Side-chain changes in a nanobody modeled against an IrrE N-terminal-like domain-containing protein

Target sequence: MNDLLEYLMNYALEAGIGVIYDATLPSNAPSVSYAKSRIIIFNGNWARRFESPFILAHEIGHIVLQHRCSSLAAPTIKIKMEHEADVFATKIIWNYSTLIGVEYDNVCSFMQAFEIPNRMFETVRKLMRAC

Starting nanobody (VHH) sequence: DVQLVESGGGLVNPGGSLRLSCAASGRTVSSSNMGWFRQAPGKEREFVVAILRGGFTIDAVSLEGRFTISRDNAKNTVYLQINSLRPEDTAVYYCASAPASRGGYVVDPNGYDYWGQGTLVTVSS

Predicted structure:
Amino acid sequence: MNDLLEYLMNYALEAGIGVIYDATLPSNAPSVSYAKSRIIIFNGNWARRFESPFILAHEIGHIVLQHRCSSLAAPTIKIKMEHEADVFATKIIWNYSTLIGVEYDNVCSFMQAFEIPNRMFETVRKLMRAC
Amino acid sequence: DVQLVESGGGLVNPGGSLRLSCAASGRTVSSSNMGWFRQAPGKEREFVVAILRGGFTIDAVSLEGRFTISRDNAKNTVYLQINSLRPEDTAVYYCASAPASRGGYVVDPNGYDYWGQGTLVTVSS
Repeated sequence: MNDLLEYLMNYALEAGIGVIYDATLPSNAPSVSYAKSRIIIFNGNWARRFESPFILAHEIGHIVLQHRCSSLAAPTIKIKMEHEADVFATKIIWNYSTLIGVEYDNVCSFMQAFEIPNRMFETVRKLMRAC
Repeated sequence: DVQLVESGGGLVNPGGSLRLSCAASGRTVSSSNMGWFRQAPGKEREFVVAILRGGFTIDAVSLEGRFTISRDNAKNTVYLQINSLRPEDTAVYYCASAPASRGGYVVDPNGYDYWGQGTLVTVSS
């Protein structure tokens, strides 16, 4: 059982976000969020299970940040929204680590412990310095 | 009765910095969602930054990290640090409060139930 994944599921519940766990999806199908209805279709069959907490946090970010983007939106807007959701995911997982009282002495140890994607290195570095 | 009192606004030069304060009474800032919004003349109120209970912060990425929220739980006060000020930052800045509830609506002005009176920040051109 993954305590971070449970924390994120509870966060979504408290935030009025419905999470539909669908283990019938292809193992490479992305999870999807619908910001207007506040629903996440979460892929319960994701091939790289260690990525699941960050993926869920990322989709929660789309909903909390009200990322409502039509298929007609420019690609640069979509890229910006994806980055914003990644930053949200990194921050909420960082906050989780402080809530459970675990301290990390360097960026890499935190990222490895919570399976934070390498592309978030600078975000984590800024978070650790602000503390 | 919840009251939020902003202070620290004024006239500043471009490139300067300013710290706004929001003193709260009737609601504990450390157990609440606290947010900063701004409104320029003729525009809708715009989300700037928020801090949730537990210290988790959300900021508007369009503001390029120039706006930082912090809080002092002993003084029941939140702060907005504004760096690298630009003329387009000229606005009335509002502090807002919401109970720590299940609403993940911190970027939405309608997600907040109490508002301060605002403090004017003017950046000279």

The target site is mostly helical, comprising Tyr11, Glu14, Ala15, Val64, Leu65, Glu84, Val87, Phe88, Lys91, Ile92, Asn95 and Leu99, together with Arg38 on a strand and Gln66 in a loop. The binder approaches it through CDR2, CDR3 and framework Val61. Residues are numbered sequentially along each chain, without an antibody numbering scheme. All structures and binding effects are computed estimates, and none has been tested experimentally.

Each variant is made from, and compared with, the parent sequence, meaning the best design up to that point.

Variant 1. Gly104→Leu/Asp108→Arg alters CDR3, where Gly104 grazes target Ala15, Arg38 and Val64, and Asp108 hydrogen-bonds to target Gln66. Once these changes are introduced, the binder is predicted to become much weaker, and the parent is kept. No reliable complex is obtained. Crowding at 104 and charge reversal at 108 are both plausible causes, but cannot be separated.

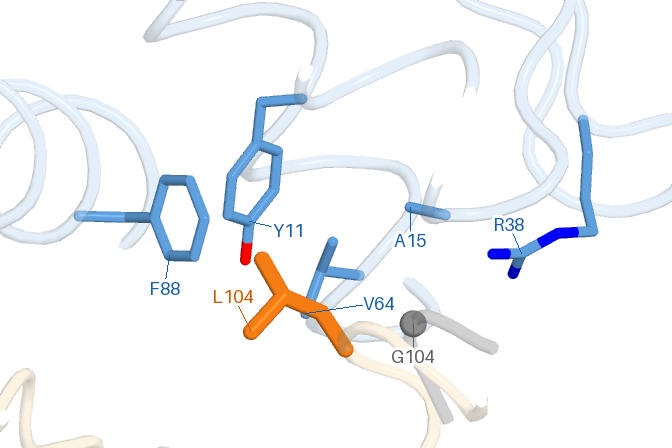
Gly104→Leu, laid onto the parent's pose near target Ala15, Arg38 and Val64, with the old side chain gray, the new one orange and target residues blue. Here and below, any dashes link polar atoms that lie close in one sampled model; the text goes by what most predictions agree on, which may be fewer bonds.

Variant 2. Phe56→Tyr/Ser101→Ala changes a CDR2 ring that rests against target Phe88, Lys91, Ile92 and Asn95, and a CDR3 serine that brushes target Glu14. Predicted affinity for this variant falls steeply, and neither change is retained. The binder's placement becomes uncertain. An added hydroxyl could be costly to bury beside Phe88 and Ile92, although losing the serine may also matter.

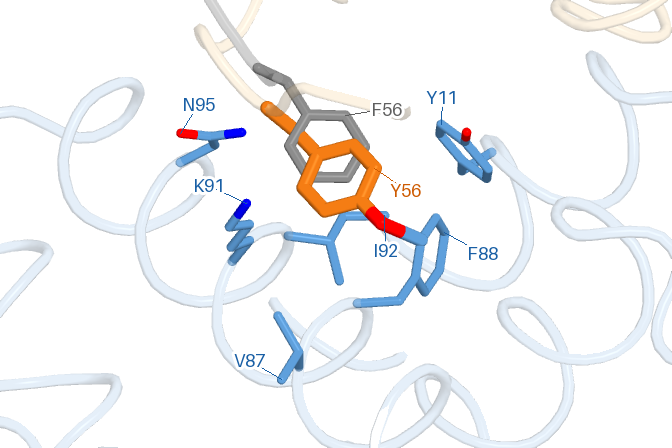
Phe56→Tyr among target Phe88, Lys91, Ile92 and Asn95.

Variant 3. Val106→Trp enlarges a CDR3 residue in light contact with target Val64. As a result, much of the predicted affinity is lost, and the parent stands. The model finds no convincing binding arrangement, possibly because the two-ring indole is too large or wrongly shaped for the space available in this parent.

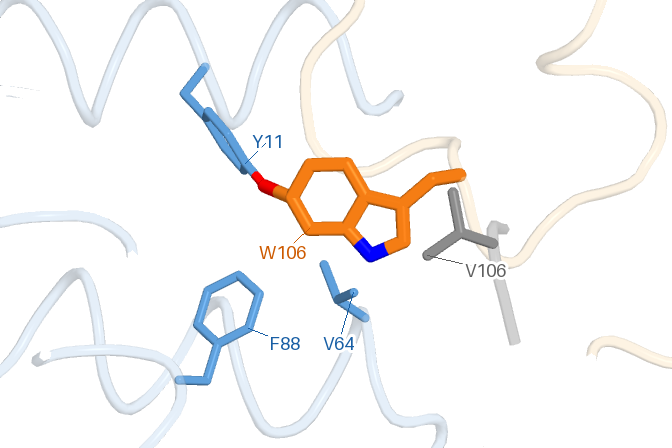
Val106→Trp beside target Tyr11, Val64 and Phe88.

Variant 4. Asp108→His replaces the binder carboxylate that hydrogen-bonds to target Gln66. The change probably makes a far worse binder in the model and is discarded. No dependable pose emerges. Histidine can also form hydrogen bonds, so the result suggests that aspartate's compact shape or negative charge matters here.

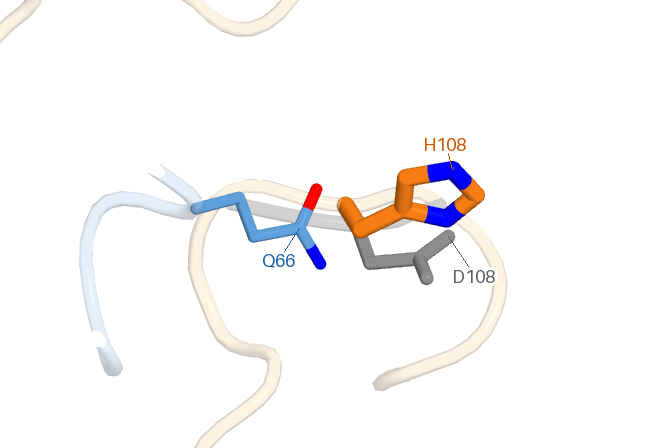
Asp108→His, superimposed on the parent's pose beside target Gln66.

Variant 5. Phe56→Asn/Gly104→Glu removes the binder ring lying against target Phe88, Lys91, Ile92 and Asn95, and adds an acid where glycine skims target Ala15, Arg38 and Val64. In this mutant, predicted binding is greatly diminished, so the parent remains. The complex cannot be modeled with confidence. Asparagine would offer little nonpolar surface, and glutamate may not fit despite the nearby positive Arg38; either could be responsible.

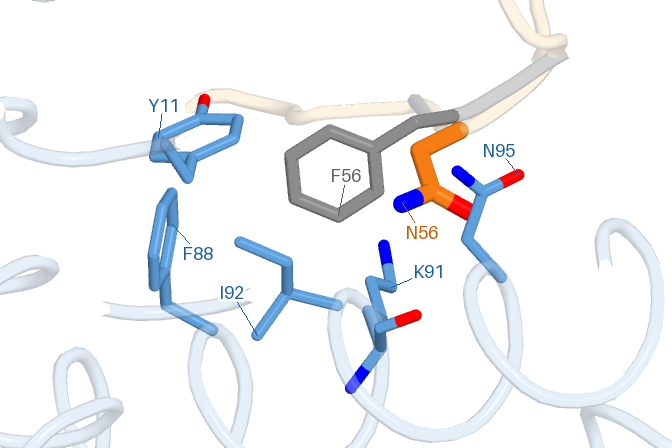
Phe56→Asn, overlaid on the parent's pose near target Phe88, Lys91, Ile92 and Asn95.

Variant 6. Ala100→Tyr changes a CDR3 residue with no persistent target contact. If the binder undergoes this change, its complex is expected to form more readily, and the variant becomes the parent sequence. Tyr100 makes no lasting contact either, so the interface does not explain the gain. An effect on the loop's own conformation is one possibility.

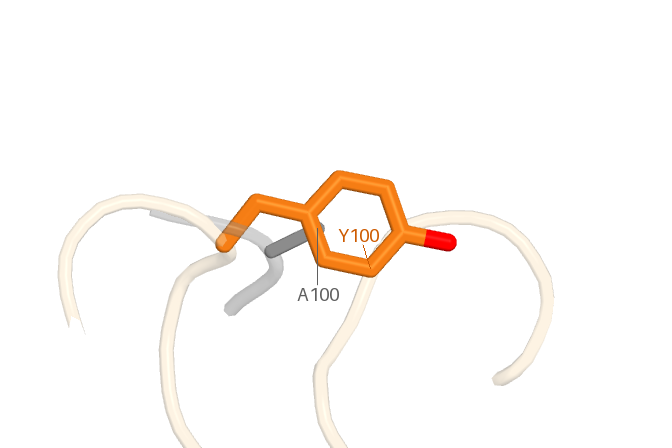
Ala100→Tyr, with no target residue close enough to be drawn.

Variant 7. Gly54→Leu adds a side chain to a CDR2 residue whose backbone hydrogen-bonds to target Asn95. Once it is introduced, the binder becomes far weaker by prediction, and the Tyr100 parent is kept. No trustworthy pose remains. Glycine permits close approach and unusual backbone angles, and leucine may prevent the geometry that this hydrogen bond needs.

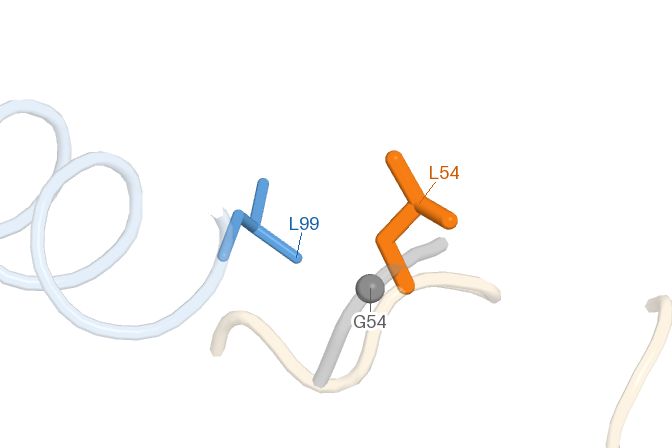
Gly54→Leu, placed on the parent's pose near target Leu99.

Variant 8. Tyr100→Ala/Asn110→Ser changes two CDR3 residues, neither in regular contact with the target. Predicted affinity drops sharply, and the parent is unchanged. The binder has no well-defined placement, which direct contacts do not account for. This sequence is the starting design plus Asn110→Ser, so Asn110 may help shape the loop, although the comparison with the parent also includes the loss of Tyr100.

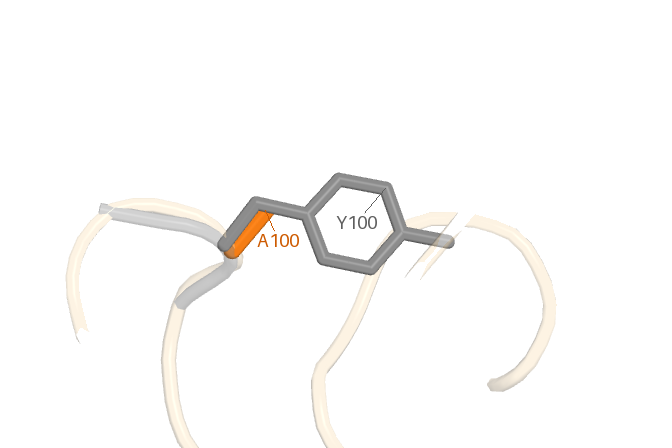
Tyr100→Ala, laid onto the parent's pose, with no target residue near enough to show.

Variant 9. Gly55→Ala/Ile58→Trp alters CDR2, where Gly55 grazes target Asn95 and Ile58 lies against target Phe88. As a result of the pair, predicted affinity is gained, and both changes join Tyr100 in the parent sequence.

Ala55 still only grazes Asn95, whereas Trp58 spreads across target Leu65, Glu84, Val87, Phe88 and Lys91. Binder Arg53 now packs against target Tyr11 and Glu14, and binder Gly104 forms a backbone-to-backbone hydrogen bond with target Ala15. The backbone of binder Thr57 loses its hydrogen bond to target Lys91. Wider coverage of a largely nonpolar patch by the indole is a likely benefit, but neither change is tested alone.

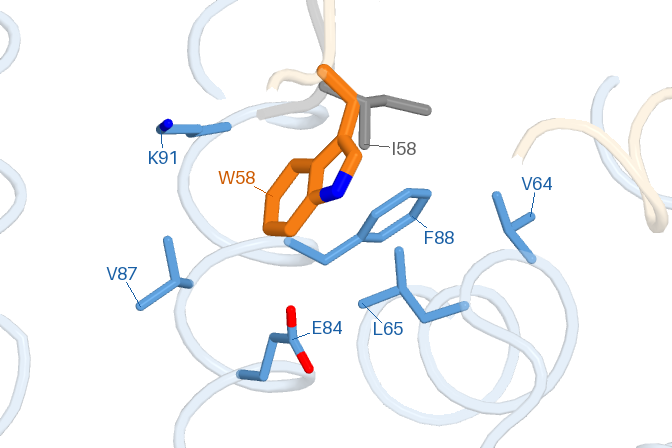
Ile58→Trp among target Leu65, Glu84, Val87, Phe88 and Lys91.

Variant 10. Asp108→Trp replaces a binder residue that, in the current parent, only lightly touches target Gln66. The prediction is a much worse binder, and the change is dropped. No credible complex is found. As with histidine, a ring seems a poor substitute for the small acid, even when the aspartate's direct contact is slight.

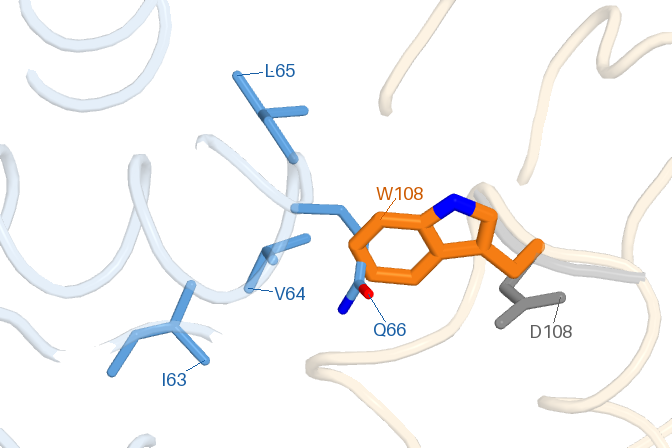
Asp108→Trp, superimposed on the parent's pose near target Ile63, Val64, Leu65 and Gln66.

Variant 11. Arg102→Thr/Val107→Leu changes CDR3, where Arg102 brushes target Ala15 and Val107 sits against target Leu65 and Gln66. Modeled target binding is strongly diminished in this mutant, and the parent is retained.

Thr102 has no stable contact, and Leu107 keeps Leu65 but leaves Gln66, which binder Tyr105 now touches. The backbone hydrogen bond between binder Gly104 and target Ala15 disappears. The loop appears to settle differently, perhaps because leucine is longer and branches farther out than valine, though the arginine replacement could equally contribute.

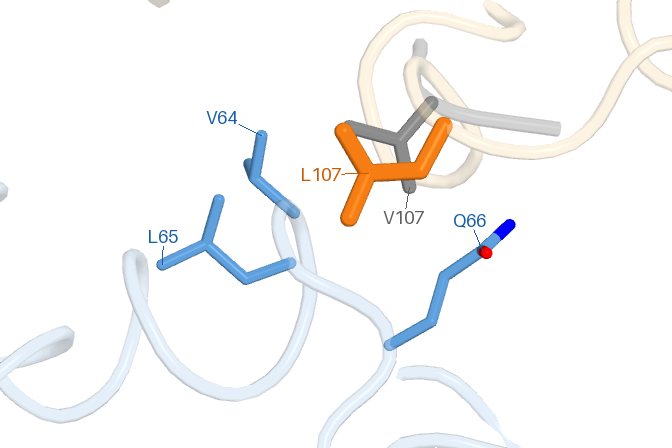
Val107→Leu beside target Val64, Leu65 and Gln66.

Variant 12. Asp108→Tyr again replaces the binder aspartate in light contact with target Gln66. With this change, the complex is expected to form less readily, so Asp108 stays. The setback is milder than with histidine or tryptophan, and a pose is retained. Tyr108 and binder Tyr105 both pack against Gln66, while binder Val107 loses that contact. The ring thus seems to rearrange existing packing without making up for the lost carboxylate.

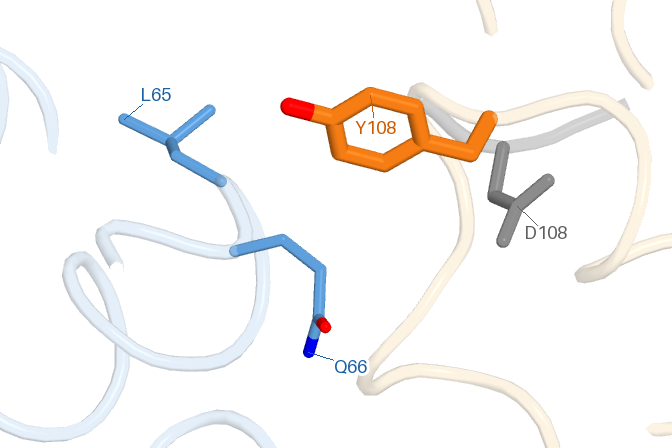
Asp108→Tyr next to target Leu65 and Gln66.

Variant 13. Phe56→Lys replaces the CDR2 ring nestled against target Phe88, Lys91, Ile92 and Asn95. Once lysine is introduced, the binder is predicted to be far weaker, and the parent stands. No reliable pose is obtained. Lysine removes aromatic packing and brings a positive charge near Lys91. This isolated change, consistent with the paired tyrosine and asparagine changes, suggests that the site favors a wholly nonpolar ring.

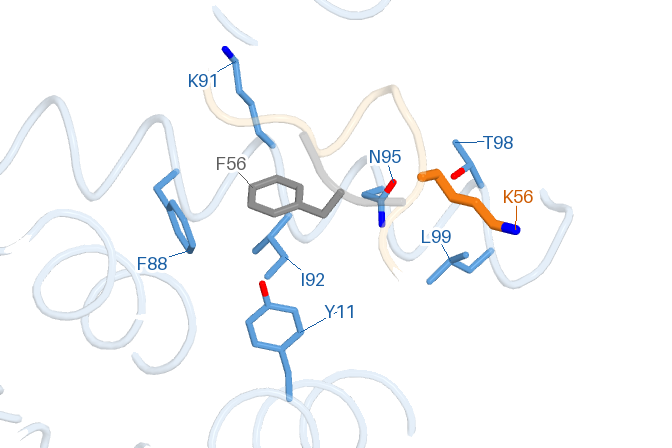
Phe56→Lys, overlaid on the parent's pose near target Phe88, Lys91, Ile92 and Asn95.

Variant 14. Val106→Phe enlarges the CDR3 valine that just reaches target Val64. Predicted affinity for this variant goes up, and it becomes the parent sequence.

Phe106 packs against target Val64, Leu65 and Phe88, the latter two also contacted by binder Trp58. Binder Arg53 gives up its packing against target Tyr11 and Glu14, and binder Gly104 loses its backbone bond to target Ala15. The added hydrophobic contact apparently outweighs these losses. A single ring may fit where tryptophan does not, although tryptophan was tried in an earlier parent lacking Trp58.

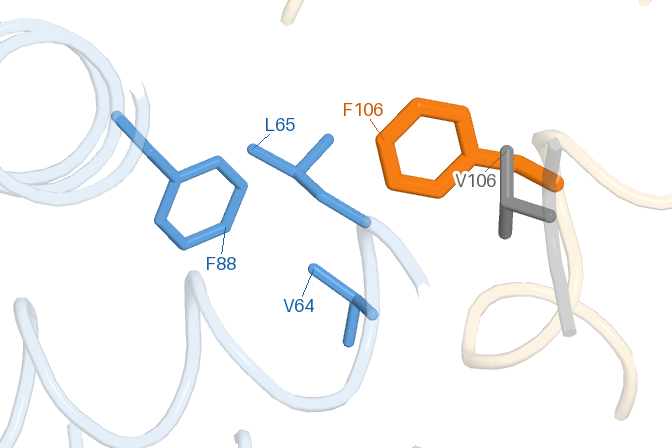
Val106→Phe against target Val64, Leu65 and Phe88.

Variant 15. Leu52→Tyr/Tyr105→Leu changes a CDR2 residue that skims target Tyr11 and a CDR3 residue that both hydrogen-bonds to and lies against target Arg38. As a result, a large loss of affinity is predicted, and neither change is kept. The binder cannot be placed with confidence. Leucine has neither a hydroxyl nor an aromatic face to offer the arginine, but crowding by Tyr52 is also possible.

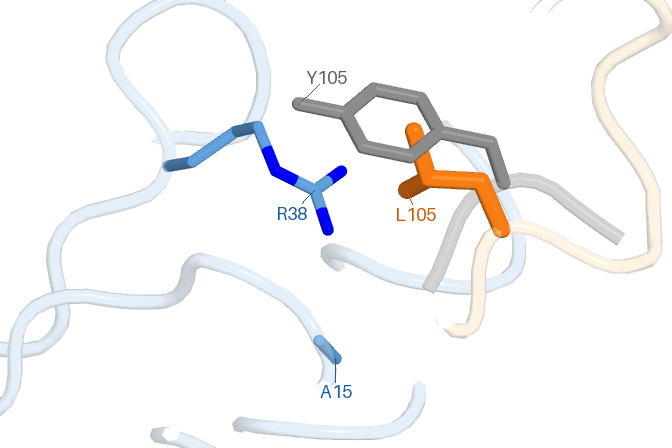
Tyr105→Leu near target Ala15 and Arg38.

Variant 16. Gly104→Thr/Tyr105→Trp changes two binder residues that hydrogen-bond to target Arg38 in this parent, Gly104 through its backbone; Tyr105 also packs against it. The pair probably makes a much worse binder in the model, and the parent is kept.

Thr104 only grazes target Tyr11, Ala15 and Val64. Trp105 hydrogen-bonds to the target Ala15 backbone and packs against target Arg38, Ile63, Val64 and Gln66. However, the hydrogen bonds to Arg38 are gone, as are the links from binder Arg53, Gly54 and Asp59 to target Glu14, Asn95 and Lys91, respectively. The extra bulk at one or both positions may shift the binder, gaining local packing at the expense of CDR2's polar contacts.

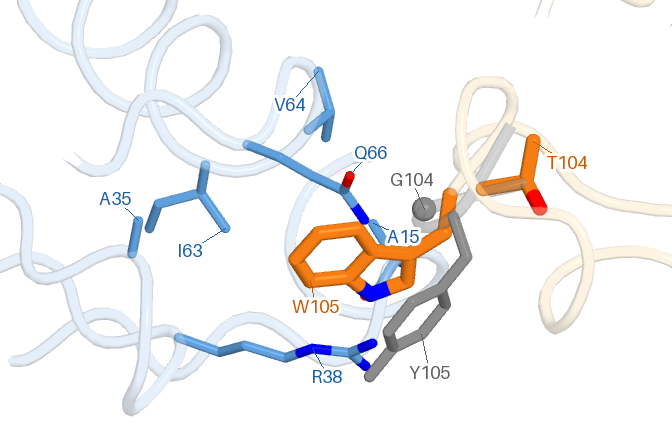
Gly104→Thr/Tyr105→Trp among target Ala15, Arg38, Ile63, Val64 and Gln66.

The best design overall is variant 14, carrying Gly55→Ala/Ile58→Trp/Ala100→Tyr/Val106→Phe. It is predicted to bind far better than the starting design, and its interface is modeled with confidence.

Final sequence: DVQLVESGGGLVNPGGSLRLSCAASGRTVSSSNMGWFRQAPGKEREFVVAILRGAFTWDAVSLEGRFTISRDNAKNTVYLQINSLRPEDTAVYYCASAPYSRGGYFVDPNGYDYWGQGTLVTVSS

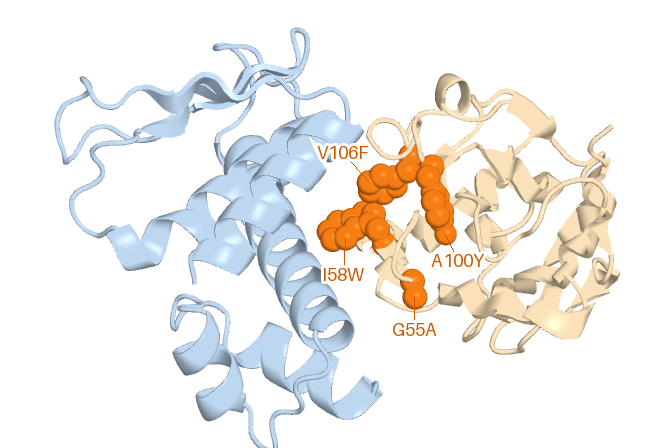
The whole final complex, with the target pale blue, the binder pale orange and side chains that differ from the start shown as orange spheres.

For this target, the predictions favor aromatic coverage of the hydrophobic surface around target Phe88. Binder Phe56 covers the side toward Ile92, Trp58 the side toward Leu65 and Val87, and Phe106 the side toward Val64 and Leu65. Smaller nonpolar side chains flank them, with binder Val107 against target Leu65 and Gln66, and binder Val61 against target Glu84. Tyrosine is also favored at binder position 100, without direct contact.

Around this core, the favored design keeps salt bridges from binder Arg53 to target Glu14 and from binder Asp59 to target Lys91, though neither binder residue was varied. It also keeps hydrogen bonds from binder Gly54 to target Asn95, from binder Gly104 and Tyr105 to target Arg38, and from binder Asp108 to target Gln66.

The predictions disfavor leucine at binder position 54, lysine at 56, rings at 108 and, at least in the starting background, tryptophan at 106. Polar replacements at 56, side chains at 104 and replacements of Tyr105 or Val107 also warrant caution, although that evidence comes from paired changes. Added bulk appears useful where it fits the hydrophobic patch and leaves the surrounding salt bridges and key hydrogen bonds in place.